Client: The target is the bacterial septation protein SpoVG: MQVTEVRITLRDEPKLKAFANITFDDSFVIRGLKIINGQKGFFVSMPSRKRIDGSFQDIVHPVSVDLRKHIEDKVLEAFDRKMKEII

The starting design is an 88-residue minibinder: SERREIQRVVRGASVSVVRELARFVQKYGSSVEELRREAGKLSGRARRVLERLLRLAEKYGSDDFVDNLLVVLFGYLDAAAEAAAANQ

This is the structural model for those sequences.
């Protein structure tokens, strides 16, 4: 299961730096990932939805460490390229 | 979890309060101490929510508290935007 495309939409905000849409194997799209400027560097947050109890839970998430790292690496790599295009 | 405790505080706030708080935390969220120092810049409703979050940070907060707070605030706003789009 491979990320084959990442589309970055930049934000002009101090912490919410971008949204990302990712495509797996040219076949399945997840929209609404966020790139956040965190205390330990940039990280990727999954899209979330309100639960019946009022809390918010990720509607999708990688269940393996390898896939989580792969998604984060691909999204942050694309984010870095996008930032360099506008400098 | 810390994120779930933060959610319990945030889930009762209105969309306008959460938008204000998200902007505030983005601007002053280099540390919990900075959030406390700058809290007077918030409206009364947003300030009361922040004060509950700061008490949570004192009791249970980790080094990741501000990052977890951002995730919760942005998640709330995602849900609010999705609901608005579905009603169009």
């Amino acid at each position: 299961m491979q990320v084959t495309e990442v589309r970055i939409t930049l934000r002009d905000e101090p912490k919410l730096k971008a949204f990302a849409n990712i495509t797996f194997d040219d076949s399945f799209v997840i929209r609404g990932l966020k790139i956040i400027n965190g205390q330990k560097g940039f990280f990727v947050s999954m899209p979330s939805r309100k639960r019946i109890d009022g809390s918010f839970q990720d509607i999708v998430h990688p269940v393996s460490v390898d896939l989580r790292k792969h998604i984060e690496d691909k999204v942050l790599e694309a984010f870095d390229r996008k930032m360099k295009e506008i400098i | 979890s810390e994120r779930r405790e933060i959610q319990r505080v945030v889930r009762g706030a209105s969309v306008s309060v959460v938008r204000e708080l998200a902007r505030f935390v983005q601007k002053y969220g280099s540390s919990v101490e900075e959030l406390r120092r700058e809290a007077g810049k918030l409206s009364g409703r947003a300030r009361r929510v922040l004060e509950r979050l700061l008490r949570l940070a004192e009791k249970y907060g980790s080094d990741d508290f501000v990052d977890n707070l951002l995730v919760v605030l942005f998640g709330y706003l995602d849900a609010a935007a999705e609901a608005a789009a579905a009603n169009q």

Where do they meet?

Consultant: The site spans target strands bearing K34, I36, F43 and F56, along with loops such as the one from E13 to L16, and it is rich in lysine and arginine. The binder lays helix 5 across it, with further contacts from helices 1 and 2. All structures and binding effects here are computed, and none is a laboratory measurement.

Client: Each step is compared with the template, meaning the best design so far. What does E to R at position 82 do?

Consultant: Predicted affinity is higher, and this becomes the template. On helix 5, E82 forms a salt bridge with target R49. Arginine gives that up, but hydrogen bonds to the backbone of target S48 and rests against I59, while binder D78 gains its own bond to that backbone. These contacts seem to outweigh the lost charge pair.

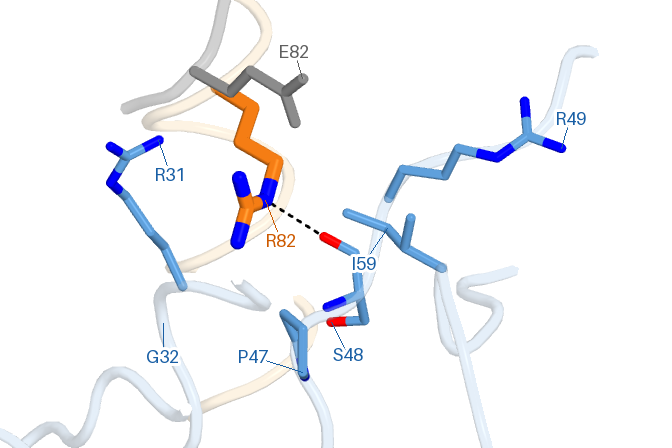
E to R at position 82 near target S48, R49 and I59, with the old side chain gray, the new one orange and target residues blue. Each close-up shows one of several predicted models, with close polar atoms joined by dashes; the discussion ignores those that don't recur across predictions.

Client: What about D to L at position 64?

Consultant: Predicted affinity is about the same, so the template stays. D64, on helix 5, pairs with the charge of target K40. Leucine only leans against that lysine, but binder D63 picks up the salt bridge, which may compensate.

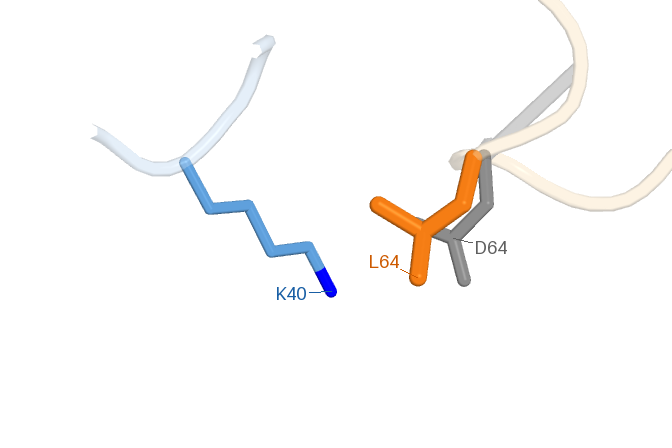
D to L at position 64, beside target K40.

Client: And D to E at position 64?

Consultant: Again there is no real change in predicted affinity, and D64 is kept. Glutamate retains the charge yet hardly reaches target K40, and binder R11 loses contact with target G54. The salt bridge from position 64 looks dispensable.

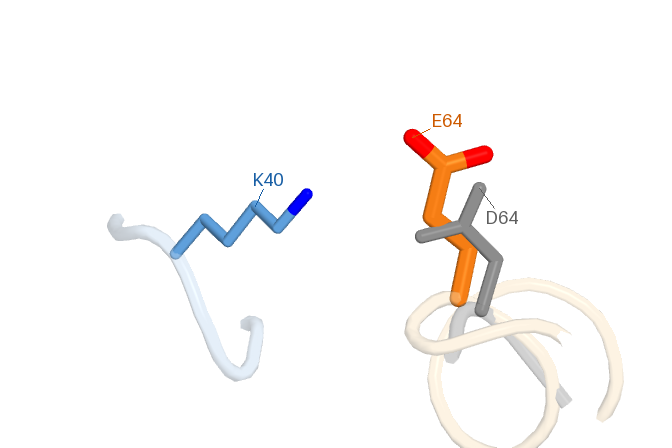
D to E at position 64, with target K40.

Client: How does S to Y at position 31 fare?

Consultant: It gives lower predicted affinity and is dropped. Serine and tyrosine alike only graze target Q39 from this binder loop, so the contacts do not explain the decline.

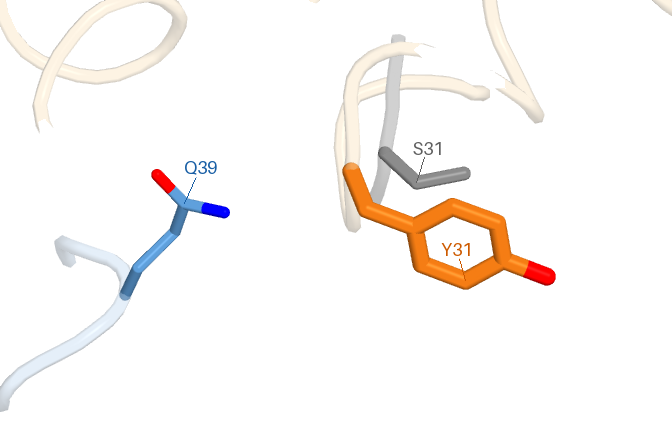
S to Y at position 31, near target Q39.

Client: Take D to Y at position 63 together with V to S at position 66.

Consultant: Predicted affinity is lower, so neither is kept. Both original residues just brush target Q39. Y63, in a loop, now lies against target Q39 and K40, S66 on helix 5 hydrogen bonds to Q39, and binder L70 meets target I36. Added contacts evidently need not help. Removing an acid near K40 could be a cost, but the two mutations cannot be separated.

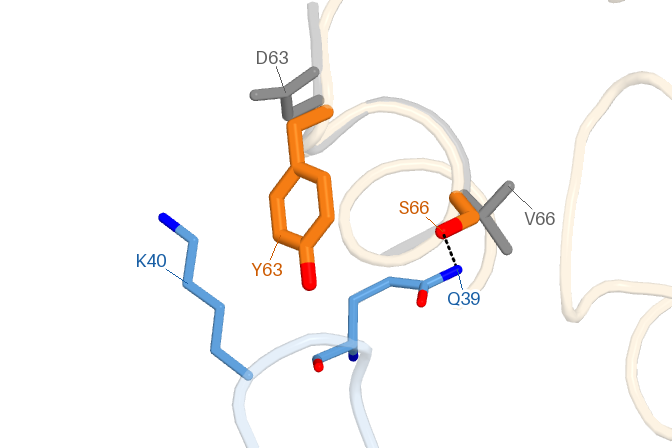
D to Y at position 63 and V to S at position 66, with target Q39 and K40.

Client: What comes of R to M at position 11 with V to I at position 72?

Consultant: The pair has higher predicted affinity, and both enter the template. On helix 1, R11 lies against target G54 and F56, and methionine adds S55. A flexible, uncharged chain plausibly suits this stretch of a positively charged site. On helix 5, V72 skims target F56, while I72 makes no lasting target contact here. Neither mutation can take the credit alone.

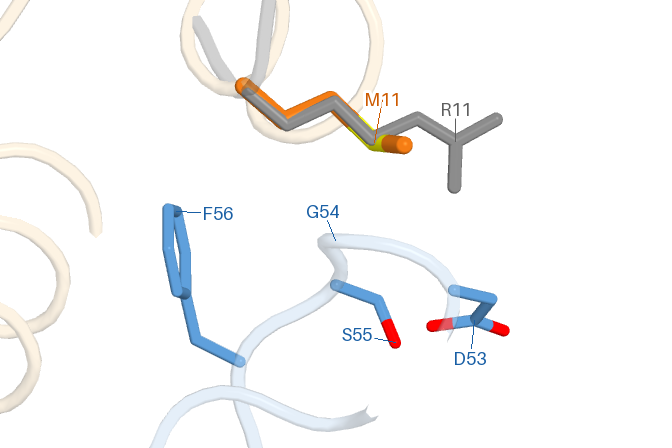
R to M at position 11, with target D53, G54, S55 and F56.

Client: And L to R at position 70 with F to Y at position 74?

Consultant: Predicted affinity is much lower, and both are discarded. In the template, these helix 5 residues share target K15 and I36, and F74 also covers L16 and K34. The variant has no reliable binding pose. A positive charge and a hydroxyl may be unwelcome among these hydrophobic side chains and lysines, though either mutation could be responsible.

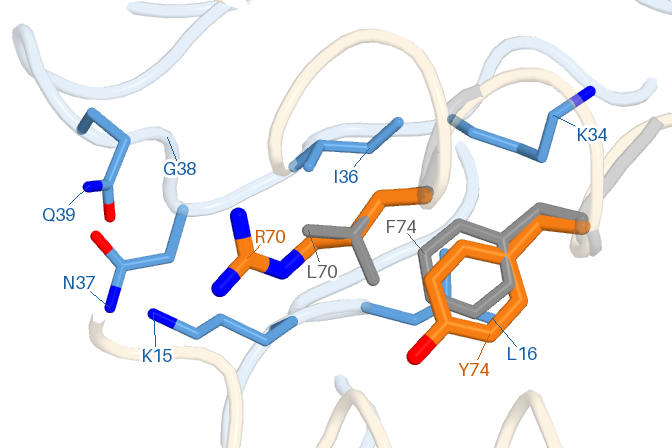
L to R at position 70 and F to Y at position 74, laid onto the template's pose near target K15, L16, K34 and I36.

Client: What does Q to N at position 26 do?

Consultant: It leaves predicted affinity far lower, so Q26 stays. From helix 2, glutamine hydrogen bonds to target E13 and the backbone of K15 and L16, while nestling against P14 and K15. Asparagine, one carbon shorter, holds E13 and K15 but loses the L16 bond and the P14 contact. Reach appears to matter, and a new backbone bond from binder G29 to target K15 does not make up for it.

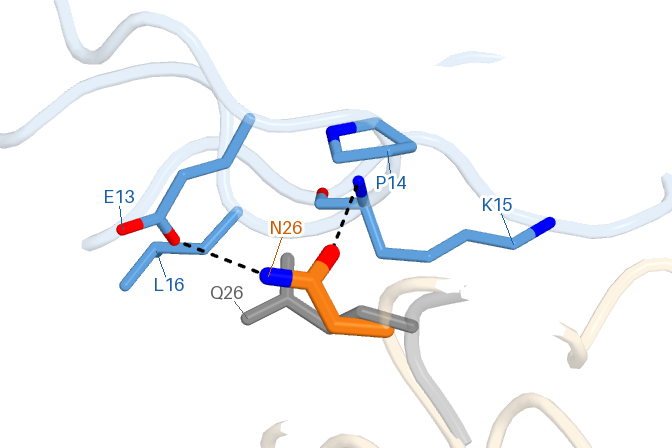
Q to N at position 26, with target E13, P14, K15 and L16.

Client: How about Q to F at position 7?

Consultant: Predicted affinity is sharply lower, and the template stands. Q7, on helix 1, touches target S55 and F56 and hydrogen bonds to the F56 backbone. Phenylalanine touches both but cannot make that bond, a likely part of the cost, even though binder A79 gains contact with F56.

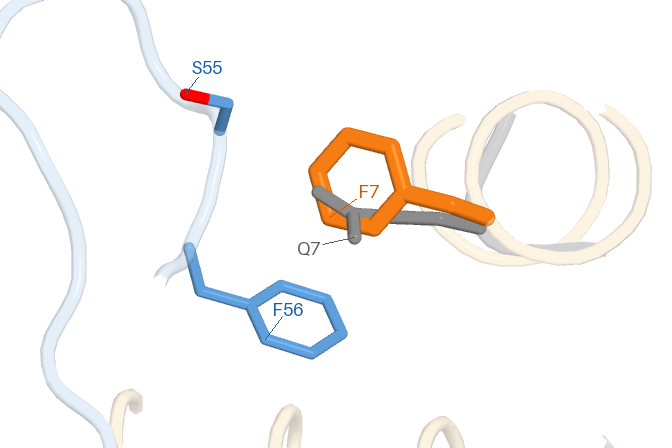
Q to F at position 7, beside target S55 and F56.

Client: What if Q to M at position 7 comes with F to L at position 74?

Consultant: The result is lower predicted affinity, and neither is carried forward. Methionine also keeps target S55 and F56 without the backbone bond. Leucine retains target L16 and K34 but loses K15 and I36. Binder D78 and R82 let go of the target S48 backbone and I59 respectively, while binder G29 gains a bond to target K15. The blame cannot be divided, but this smaller decline suggests that the missing bond is not the whole story for F7.

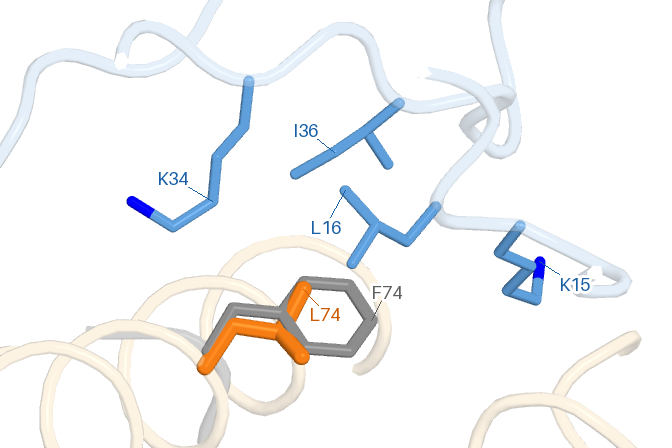
F to L at position 74, with target K15, L16, K34 and I36.

Client: And F to W at position 74 alone?

Consultant: Predicted affinity is much lower, so F74 remains. Phenylalanine fits among target K15, L16, K34 and I36, whereas tryptophan yields no dependable pose. The larger ring is probably too much for that space.

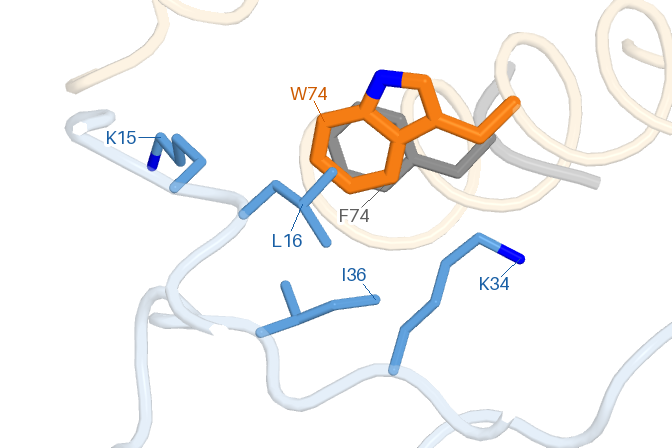
F to W at position 74, among target K15, L16, K34 and I36.

Client: What follows from Q to Y at position 26 with D to N at position 78?

Consultant: Far lower predicted affinity, and both are rejected. No convincing pose emerges. Tyrosine replaces the amide that bonds to the target's E13 to L16 loop, and asparagine removes the helix 5 charge that pairs with target K34. Either could be enough.

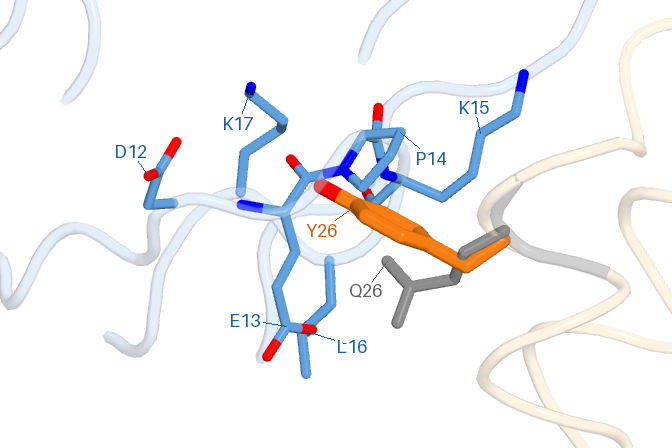
Q to Y at position 26, laid onto the template's pose near target E13, P14, K15 and L16.

Client: What about D to A at position 78?

Consultant: Here too predicted affinity is far lower, with no trustworthy pose, and D78 is retained. Alanine can supply neither the salt bridge to target K34 nor the side-chain hydrogen bond to the S48 backbone. This single mutation points to D78 as an anchor.

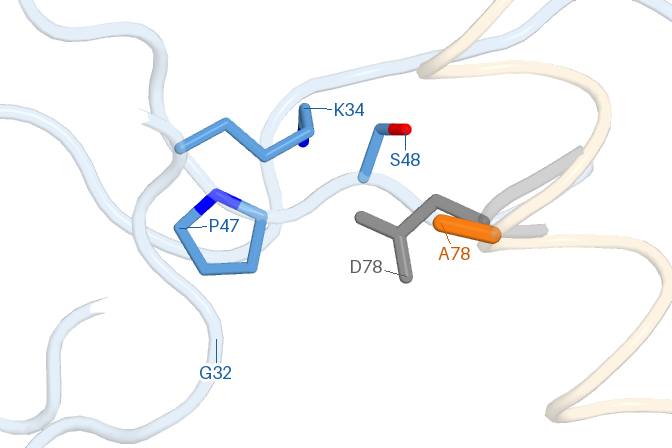
D to A at position 78, laid onto the template's pose near target K34 and S48.

Client: How does D to W at position 64 turn out?

Consultant: Predicted affinity is lower, so the template is unchanged. The salt bridge to target K40 goes, and tryptophan finds no stable partner on the target. Since leucine and glutamate are tolerated without that bridge, a bulky ring with nothing to rest on may be the trouble.

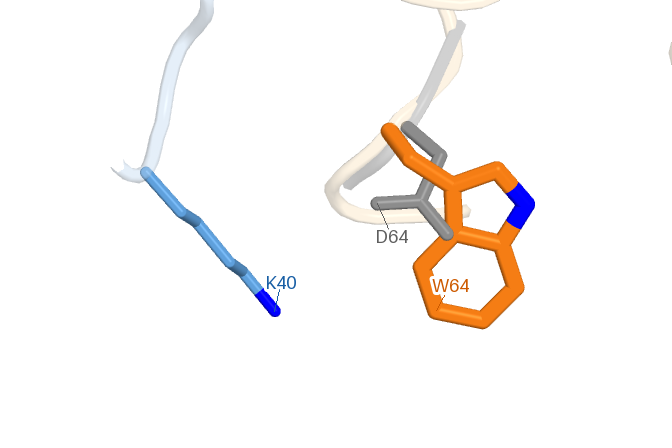
D to W at position 64, near target K40.

Client: And M to A at position 11?

Consultant: Alanine gives lower predicted affinity, and M11 stays. Methionine spans target G54, S55 and F56, while alanine only just reaches F56. A long side chain seems useful here.

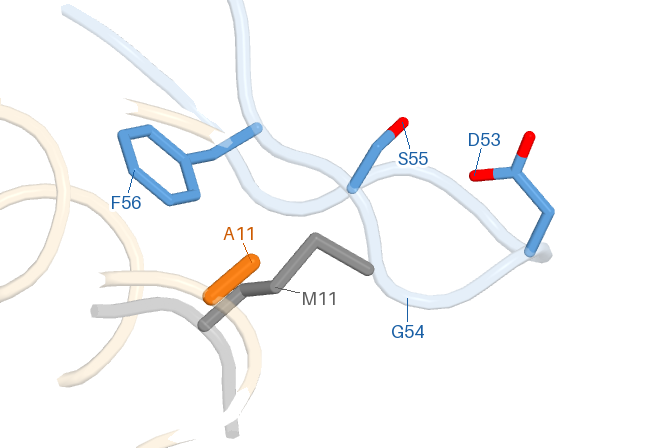
M to A at position 11, with target G54, S55 and F56.

Client: What does D to E at position 78 do?

Consultant: Predicted affinity is lower, and aspartate is kept. Glutamate preserves both the salt bridge to target K34 and the bond to the S48 backbone, so the contacts do not account for it. The longer chain may hold them less comfortably.

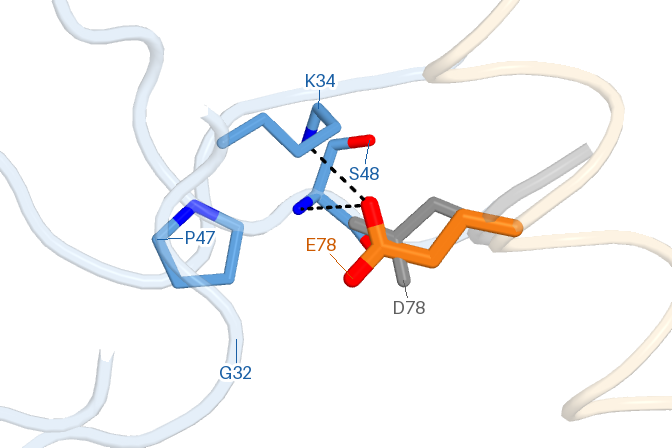
D to E at position 78, with target K34 and S48.

Client: What about V to Y at position 71?

Consultant: This gives higher predicted affinity and becomes the template. From helix 5, valine touches only target F43. Tyrosine keeps that, extends to S45 and hydrogen bonds to D58, so both ring and hydroxyl appear useful. Elsewhere, binder S30 bonds to target K15, and binder D63 and D67 engage the charge and backbone of target K40 respectively, although binder Q7 loses target S55.

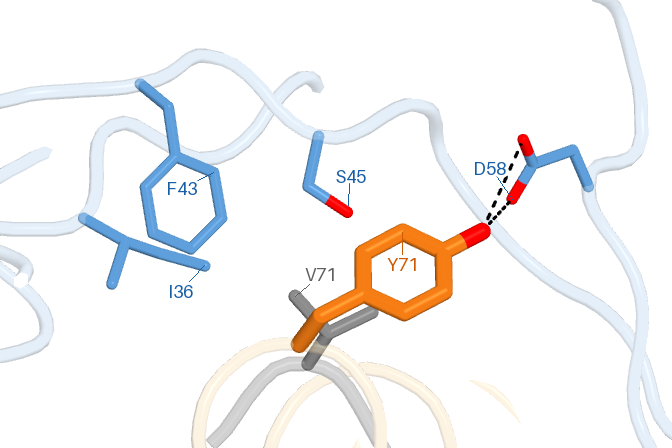
V to Y at position 71, with target F43, S45 and D58.

Client: And Q to H at position 26 with S to I at position 30?

Consultant: Predicted affinity is much lower, and neither is adopted. The variant settles into no credible pose. Histidine may be unable to reproduce glutamine's bonds to target E13, K15 and L16, and isoleucine lacks the hydroxyl for the bond that S30, in a binder loop, makes to target K15. Their separate effects are unknown.

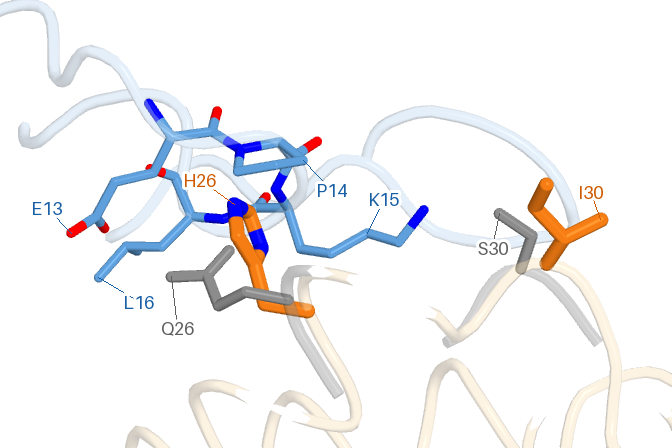
Q to H at position 26 and S to I at position 30, laid onto the template's pose near target E13, P14, K15 and L16.

Client: Which design is best overall?

Consultant: The one carrying R to M at position 11, V to Y at position 71, V to I at position 72 and E to R at position 82. Its predicted affinity is far higher than at the start, and its interface is modelled with confidence, with I72 now resting on target F56.

Its sequence is: SERREIQRVVMGASVSVVRELARFVQKYGSSVEELRREAGKLSGRARRVLERLLRLAEKYGSDDFVDNLLYILFGYLDAAARAAAANQ

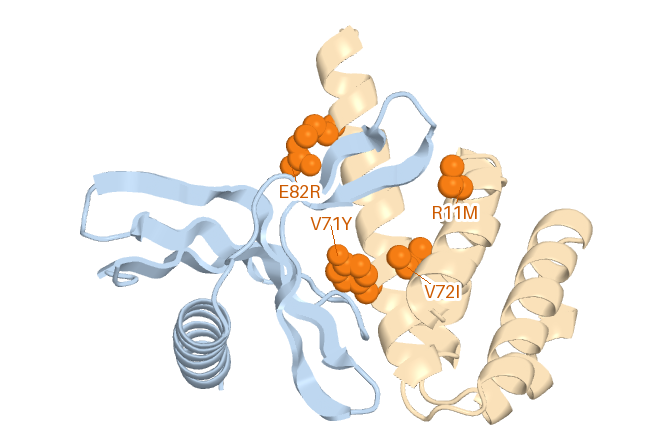
The whole final complex, with the target pale blue, the binder pale orange and side chains that differ from the start as orange spheres.

Client: So what does this target want from a binder?

Consultant: The predictions favor a short acid at binder position 78, facing target K34 and S48, and phenylalanine at 74, amid target K15, L16, K34 and I36. They favor glutamines at 26 and 7, bonding to the target backbone at K15 and L16 and at F56 respectively. Around these, they prefer tyrosine at 71 reaching target D58, arginine at 82 reaching target S48 and I59, and a long chain such as methionine at 11.

They argue against enlarging F74, shortening Q26 or M11, and removing or lengthening the acid at 78. Position 64 is more forgiving, but large aromatic rings fare poorly there and at 7 and 31. In these models, bulk pays off where it finds both a surface to rest on and a hydrogen-bond partner.